User: How does this 68-residue minibinder sit on its target, a TonB C-terminal domain-containing protein from an unclassified Sphingomonas?

Starting design: MKEFTEKLSKNYTIEQKAAALDIISDYLWENLDDYFPSNDDFDKMVAYMSAFVFKKEGIIPVYPKKPR

Target: MGQSAPVPIDPASWITHDDYPAEALTKNLAGTVELAFSVDPAGRATGCSIVISSGSTILDDAACNAMIPRARFEPARDASGKAVAGTSPRRVRWTLPSTVASPAPAHSFALIEQLTFDGDGKIVGCTGRASGDIGAEMPACLRVGDSLAVSQFMTGRYRNGVATRMVTQIVEGDTMPLNAPTSDVPPNWTVERSFTLQPDGVVADCSQRESGKGIVPCETGRSYAPPLDGRPHRVSYETRWAFQPAK

A model of the two together, with the target as the first chain:
Amino acid sequence: MGQSAPVPIDPASWITHDDYPAEALTKNLAGTVELAFSVDPAGRATGCSIVISSGSTILDDAACNAMIPRARFEPARDASGKAVAGTSPRRVRWTLPSTVASPAPAHSFALIEQLTFDGDGKIVGCTGRASGDIGAEMPACLRVGDSLAVSQFMTGRYRNGVATRMVTQIVEGDTMPLNAPTSDVPPNWTVERSFTLQPDGVVADCSQRESGKGIVPCETGRSYAPPLDGRPHRVSYETRWAFQPAK
Amino acid sequence: MKEFTEKLSKNYTIEQKAAALDIISDYLWENLDDYFPSNDDFDKMVAYMSAFVFKKEGIIPVYPKKPR
């Protein structure tokens, strides 16, 4: 463990939206680059190396090129307090927003997921199955490495039992999948939404209902990418949650 | 603010906080003109939230400029 490492000064200001390369936007490139700065005794970056590539040389180079002239540090210091050269890691996550061309709902599907909560409210199990192509639907049981992406429920929402999530999407003109999963557990929360998907991807005639509240604002947003077949489709979407305490 | 930060750190994993940051940042980006006078102000807010959420991890998210 060194006596002192360089300490970045306001590192979030070193890179901005203006640095997102135009070529990367055209090619829909995104990702996280890990880089390391060489830092001189005056607290300036003198070099930048790629430790873990974003998967794109364009994005890797953009991060280093933008940050080198802007990076400022309290320099590393030796045991006597003298400023010395050092290194400092940095991560840049080049992010495309979710509104970049979400695929149009094209398929009917049914999805069932079960989240197991322990006595402390921690999620200790998550299983799921689906019939049909779930497309852009985000499963609650989606894993990123060892972690669950549980975007709809927070840890601690339930204790000592199983929460069941059911999603049903029906797209007009698409065959409902055989063997769709079912559940006989009564839901304690539901959202139902329906809309017309126009040939240009615009949403029309959207309605939404939530249990306990009645009619609520529609959450589908304004548009999708144009549907591949160029025809309007009626879309119905239902999410249900039910909780069963353990015995 | 300190009390809120302690609750967030205590109750959520880094992955849960990253997902929440992404959802919030995407919403603010989609509605940028309703909440911010400029993209620079959006960048500052996202950087602030990122530092709040990831103070030890040092991750800086960078979005493209929102067209007007």
């Amino acid at each position: 463990m060194g006596q002192s490492a360089p300490v970045p000064i306001d590192p979030a200001s070193w890179i901005t939206h203006d640095d997102y390369p135009a070529e990367a936007l055209t090619k829909n490139l995104a990702g996280t680059v890990e880089l390391a700065f060489s830092v001189d005794p005056a607290g300036r970056a003198t070099g930048c190396s790629i430790v873990i590539s974003s998967g794109s040389t364009i994005l890797d180079d953009a991060a280093c090129n933008a940050m080198i002239p802007r990076a400022r540090f309290e320099p590393a210091r030796d045991a006597s307090g003298k400023a010395v050269a050092g290194t400092s890691p940095r991560r840049v996550r080049w992010t495309l927003p979710s509104t970049v061309a979400s695929p149009a709902p094209a398929h009917s599907f049914a999805l069932i997921e079960q989240l197991t909560f322990d006595g402390d409210g921690k999620i200790v199990g998550c299983t799921g199955r689906a019939s049909g192509d779930i497309g852009a639907e985000m499963p609650a049981c989606l894993r990123v490495g060892d972690s669950l992406a549980v975007s709809q429920f927070m840890t601690g929402r339930y204790r000592n039992g199983v929460a069941t999530r059911m999603v049903t999407q029906i797209v007009e003109g698409d065959t409902m999948p055989l063997n769709a999963p079912t559940s006989d557990v009564p839901p304690n929360w539901t959202v139902e939404r329906s809309f017309t998907l126009q040939p240009d991807g615009v949403v029309a005639d959207c309605s939404q209902r939530e249990s306990g509240k009645g009619i609520v604002p529609c959450e589908t947003g304004r548009s999708y990418a144009p549907p591949l077949d160029g025809r309007p489709h009626r879309v119905s979407y239902e999410t249900r949650w039910a909780f069963q305490p353990a015995k | 603010m300190k009390e809120f930060t302690e609750k967030l750190s205590k109750n959520y994993t880094i992955e849960q906080k990253a997902a929440a940051l992404d959802i919030i940042s995407d919403y603010l980006w989609e509605n940028l003109d309703d909440y911010f006078p400029s993209n620079d102000d959006f960048d500052k807010m996202v950087a602030y939230m990122s530092a709040f959420v990831f103070k030890k991890e040092g991750i800086i998210p960078v979005y493209p400029k929102k067209p007007r």

Expert: Every structure and binding outcome here is computed, not measured. The binder's I60 and V62 form a short strand that pairs with the target's backbone at R91, R93 and T95. From the binder's second helix, D22 makes a salt bridge with target R93, while its third helix lies against target A12 and H17.

User: The first round substitutes E30S and I59Q in the binder, where E30 touches target T99 and I59 target R91. Which binds more strongly, variant or start?

Expert: Neither; the predictions look equivalent, so the start remains the running best. The variant's placement is too uncertain for contacts to explain why.

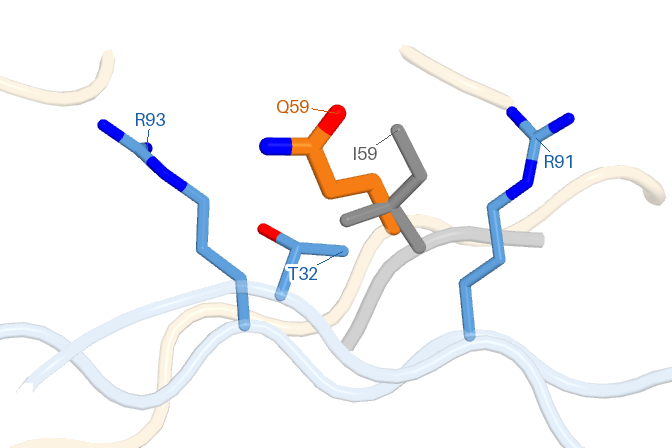
I59Q overlaid on the earlier pose near target R91 and R93, with the old side chain gray, the new orange and target residues blue. Only one of the repeated predictions is pictured each time, with dashes for its possible hydrogen bonds; the text follows the consensus of the predictions, so the two can differ.

User: Binder D22 pairs with target R93, and D26 touches target P97 and hydrogen-bonds to S98. Weaker or stronger with D22L and D26M?

Expert: Weaker, by prediction. No reliable pose emerges, but greasy side chains cannot replace the aspartates' polar bonds, a plausible cost at either position.

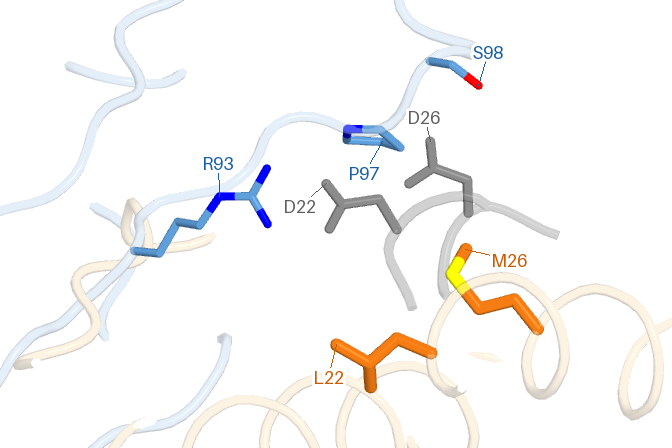
D22L and D26M overlaid on the earlier pose, beside target R93, P97 and S98.

User: Rate F52I with Y63R. Binder F52, in the third helix, has no lasting target contact; loop residue Y63 rests on target T95 and P97.

Expert: Beneficial, the prediction says, making this the running best. I52 stays off the target, R63 keeps only target T95, and a shifted pose brings binder I59 against target R93. This round cannot divide the credit.

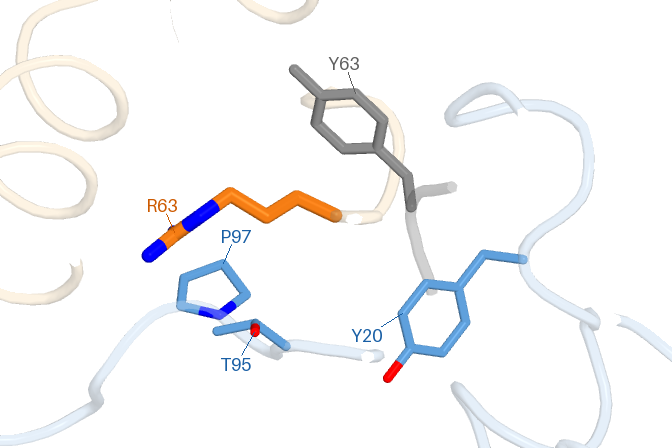
Y63R beside target Y20, T95 and P97.

User: In the binder's second helix, A18 grazes target R93. How does A18E rank against the running best?

Expert: The running best is predicted to bind more strongly. E18 gains a salt bridge to target R93 and a hydrogen bond to T95, but the binder shifts: D22 loses its own bridge, and W29 leaves target P97. The new contacts seem to displace better ones.

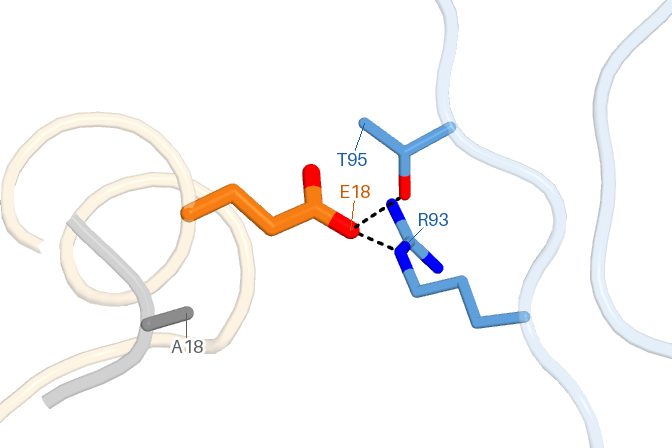
A18E with target R93 and T95.

User: A47, in the binder's third helix, only brushes target A12. Weaker or stronger with A47K?

Expert: Far stronger in the prediction, and it becomes the running best. K47 lies against target A12 and hydrogen-bonds to the backbone there and at I15; lysine probably reaches carbonyl oxygens that alanine cannot. As the pose shifts, binder K65 gains a salt bridge with target D18, though binder D43 loses its hydrogen bonds to target H17.

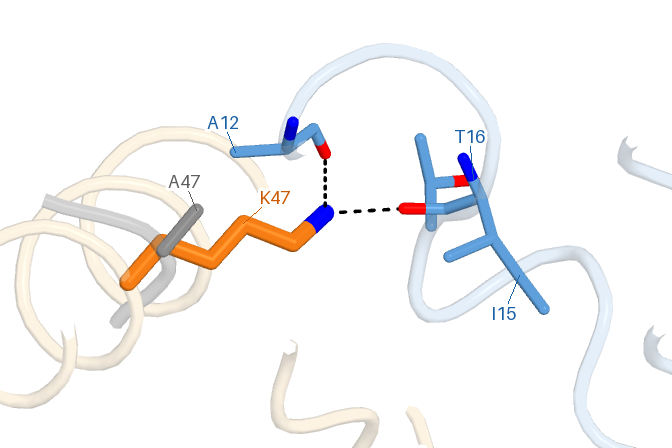
A47K beside target A12, I15 and T16.

User: Rate Y35F with R63Y. Binder Y35 hydrogen-bonds to target M138's backbone and touches V150; binder R63 touches target T95.

Expert: Harmful, as modelled. The pose shifts, F35 meets target F153, and Y63 covers target T95 and P97. Losing Y35's hydroxyl may matter, but either substitution could be responsible.

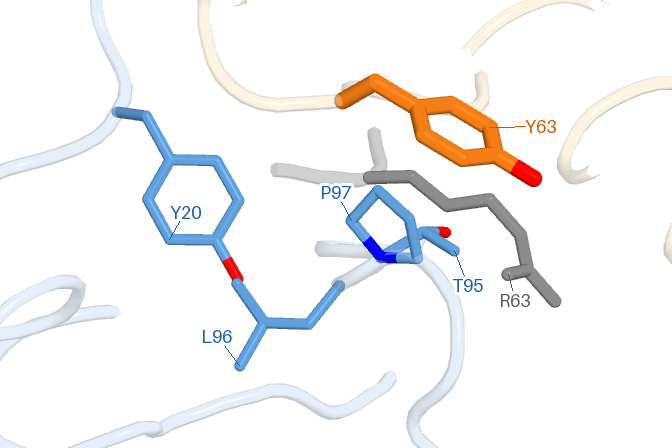
R63Y among target Y20, T95, L96 and P97.

User: Rank R63Y alone, again replacing the arginine on target T95. Which binds more strongly?

Expert: The running best, computationally. Binder Y63 and D26 both gain contact with target P97 in a shifted pose, so the contacts don't explain the drop. The comparison does isolate a preference for arginine over tyrosine here.

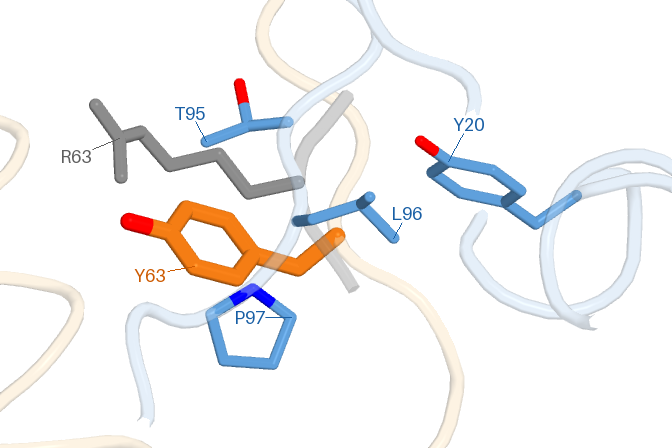
R63Y with target T95 and P97, alongside Y20 and L96.

User: F4, in the binder's first helix, has no steady partner; its K65 touches target H17 and pairs with D18. Weaker or stronger with F4L and K65R?

Expert: Much weaker, by prediction. L4 has no steady partner either, and R65 hydrogen-bonds to target H17 but lacks the D18 bridge. The binder shifts, also breaking D22's bridge to target R93. Those lost charge pairs may explain the fall.

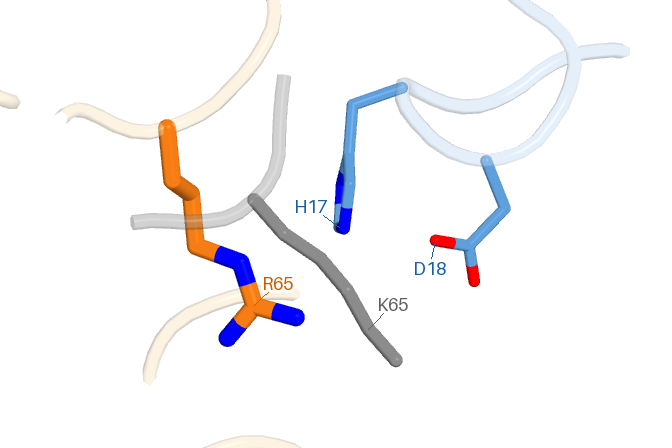
K65R beside target H17 and D18.

User: Rate D40V with M45R, in the binder's third helix. D40 hydrogen-bonds to target H17, and M45 touches target Q152.

Expert: Very harmful, the calculation suggests. The variant cannot be placed reliably, so the lost hydrogen bond and the added positive charge are only possible causes.

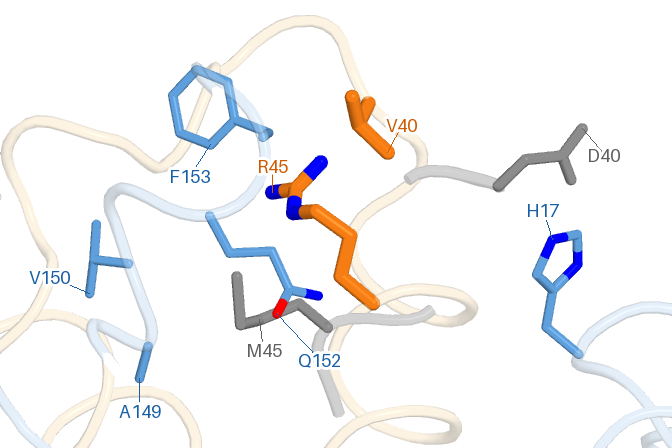
D40V and M45R overlaid on the earlier pose, near target H17, Q152 and F153.

User: Binder T5 makes no lasting target contact, and E30 now forms a salt bridge with target R222. Rank T5L with E30Q against the running best.

Expert: The variant is predicted stronger and becomes the running best. The pose shifts, L5 stays off the target, and Q30 only skims target S98, V100, S102 and R222. These contacts don't explain the gain, though leucine might steady the first helix better than threonine.

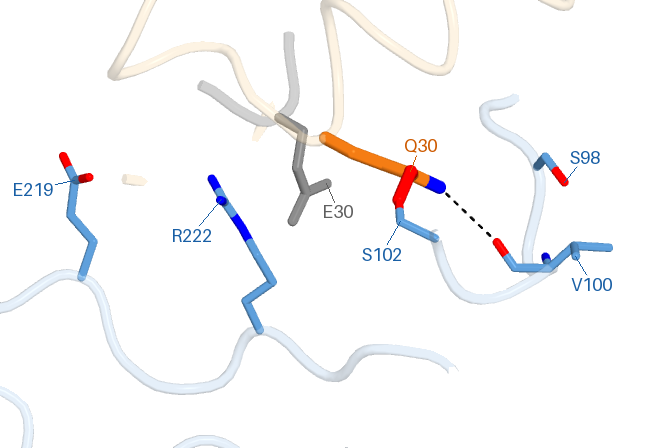
E30Q near target S98, V100, S102 and R222.

User: Binder F4 now grazes target E137, while K65 still meets target H17 and D18. Weaker or stronger with F4H and K65H?

Expert: Far weaker, as computed. H4 has no stable contact, and H65 keeps target H17 without the D18 salt bridge. Binder D26 also loses its bond to target S98's backbone. Short, mostly neutral histidine probably replaces lysine poorly, but losing F4 could matter too.

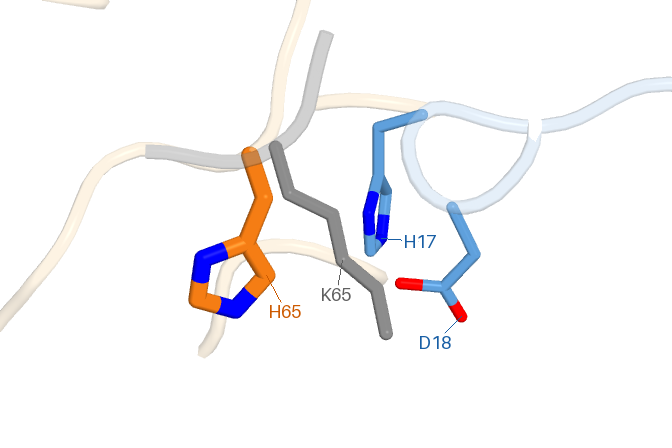
K65H with target H17 and D18.

User: Rate M45F with R63Y. Binder M45 now rests on target L142, and R63 on target T95.

Expert: Neutral, by prediction, so neither is kept. F45 meets target A149, and Y63 target T95 and P97. Binder Q30 and G58 gain hydrogen bonds to the target's backbone, perhaps offsetting the arginine's loss.

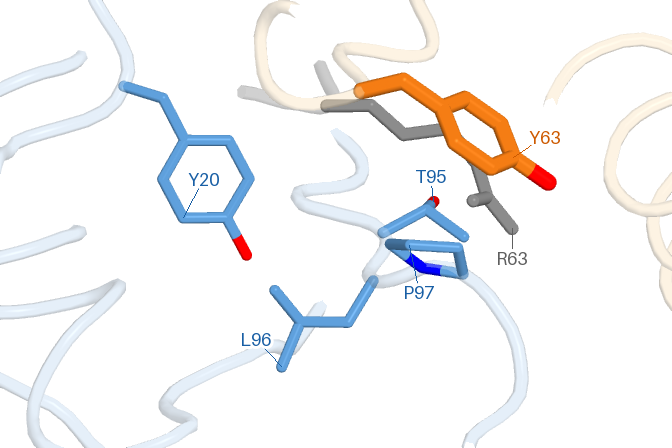
R63Y near target Y20, T95, L96 and P97.

User: Binder Q30 lightly touches target R222 and the S98 loop, and G58's backbone hydrogen-bonds to target R90. Which binds more strongly, Q30D with G58P or the running best?

Expert: Neither; they are modelled as equivalent, and the running best stays. D30 forms a salt bridge with target R222 and binder Y27 gains target M138, while P58 only brushes target R90 and R91. Gains and losses may cancel.

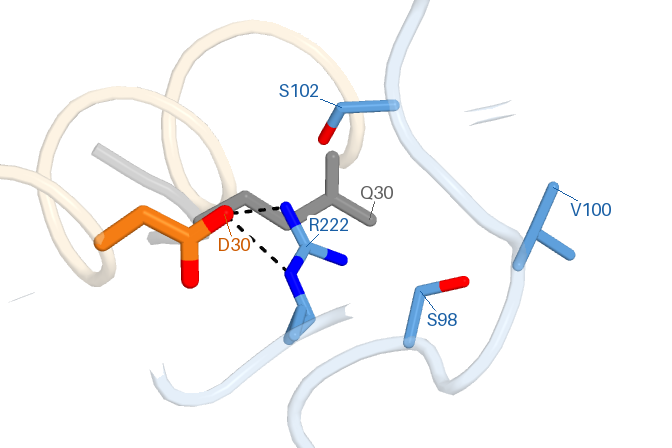
Q30D beside target S98, V100, S102 and R222.

User: Binder D41 hardly reaches target A149, and M45 touches target L142. Weaker or stronger with D41Y and M45A?

Expert: Neither, by prediction, so nothing carries forward. Y41 lies against target F153, while A45 has no steady contact. The aromatic contact may compensate for the methionine, or both may matter little.

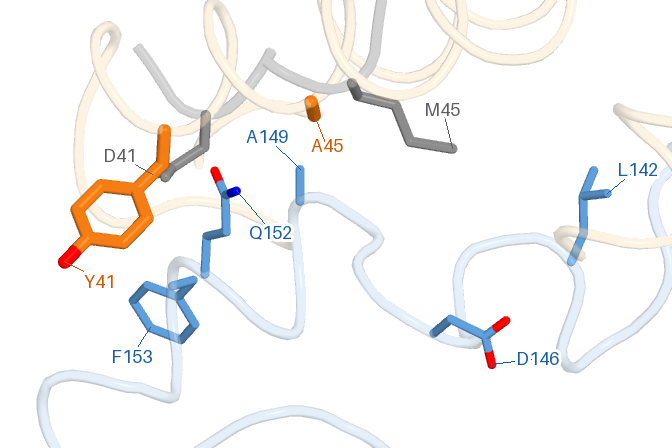
D41Y and M45A near target L142, A149 and F153.

User: Rate F36R with D43S. Binder loop residue F36 has no regular target partner, and D43 leans on target H17.

Expert: Harmful, as predicted. R36 meets target W189 and forms a salt bridge with E210, but S43 scarcely reaches target H17. The pose shifts, so the new pair may draw the binder into a poorer fit.

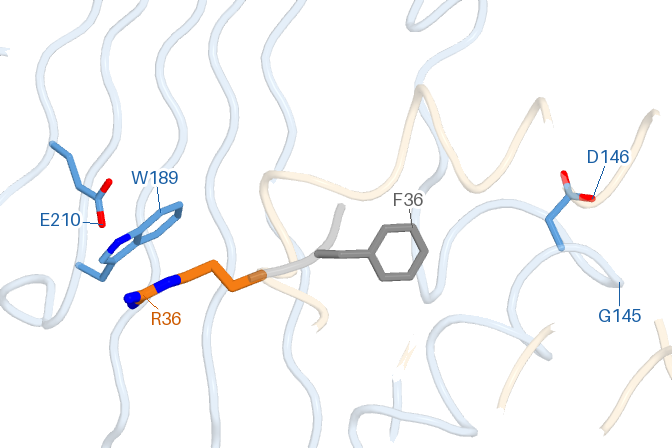
F36R with target W189 and E210.

User: Binder Y35 now skims target R143 and R165, and I59 lies along target R91 and R93. Rank Y35W with I59W against the running best.

Expert: The running best is expected to bind more strongly. W35 reaches target A140, R165 and W241, and W59 keeps the isoleucine's partners. The contacts offer no clear cause, although the bulky rings may fit awkwardly.

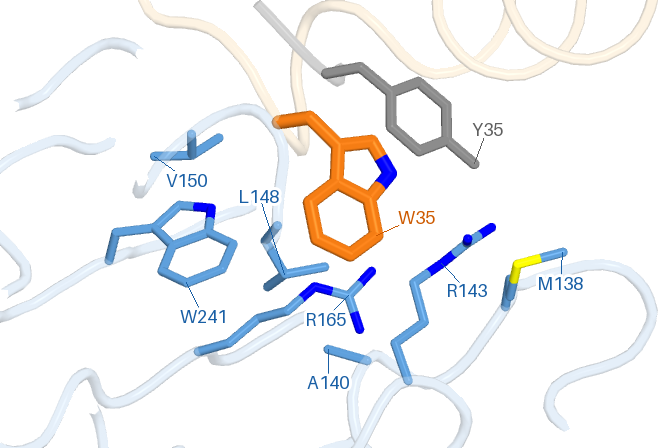
Y35W among target A140, R165 and W241.

User: Binder D22 bridges to target R93, and Y35 grazes target R143 and R165. Weaker or stronger with D22H and Y35I?

Expert: Much weaker in the prediction. In a shifted pose, H22 only brushes target T95, L96 and S98, and I35 just reaches target F153. The lost salt bridge is a likely contributor, though it isn't isolated.

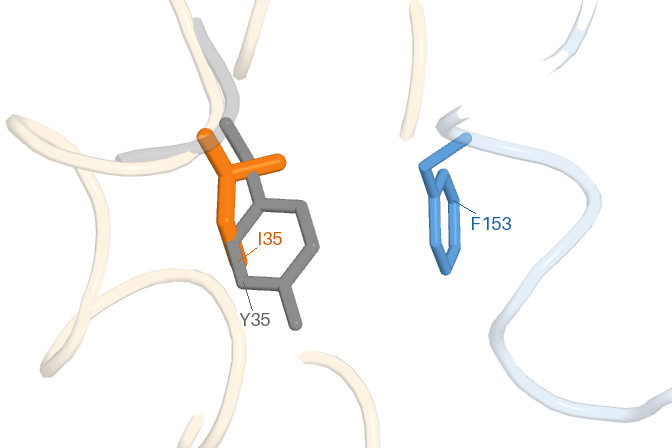
Y35I near target F153, with the old binder overlaid on the new pose.

User: Which design is best overall, and what does this target want from a binder?

Expert: The best carries T5L, E30Q, A47K, F52I and Y63R, and is predicted to bind far more strongly than the start, with a confidently modelled interface.

Final design: MKEFLEKLSKNYTIEQKAAALDIISDYLWQNLDDYFPSNDDFDKMVKYMSAIVFKKEGIIPVRPKKPR

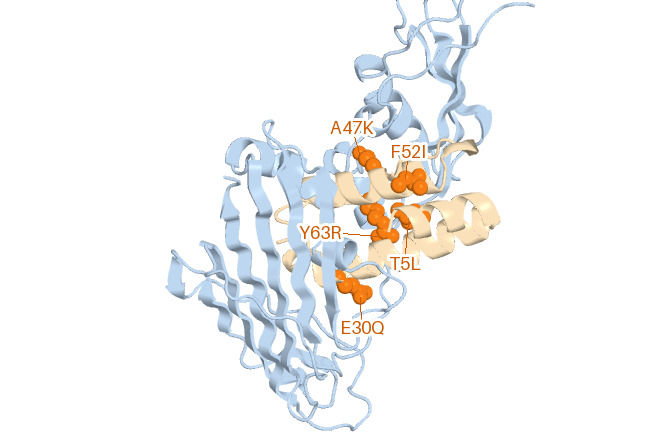
The final complex, with the target pale blue, the binder pale orange and side chains that differ from the start as orange spheres.

The predictions favor a binder whose strand pairs with target R91 to T95. Nonpolar binder residues I60, V62 and P64 cover target P11, W94 and Y20 respectively, although no round varies them. The clearest side-chain preferences are lysine at binder position 47, reaching the backbone of target A12 and I15, and arginine over tyrosine at binder position 63.

They also favor keeping binder D22 opposite target R93, K65 opposite target D18, D26 by target S98, and D40 and D43 by target H17. That evidence comes from paired substitutions, and K65 never changes without F4. Binder positions 30 and 45 look more tolerant, though the pair containing M45R fares badly.

The predictions disfavor glutamate at binder position 18, which appears to compete with D22, and every tested pair replacing Y35. Extra contacts alone don't ensure stronger predicted binding, especially when they cost the existing salt bridges to target R93 and D18.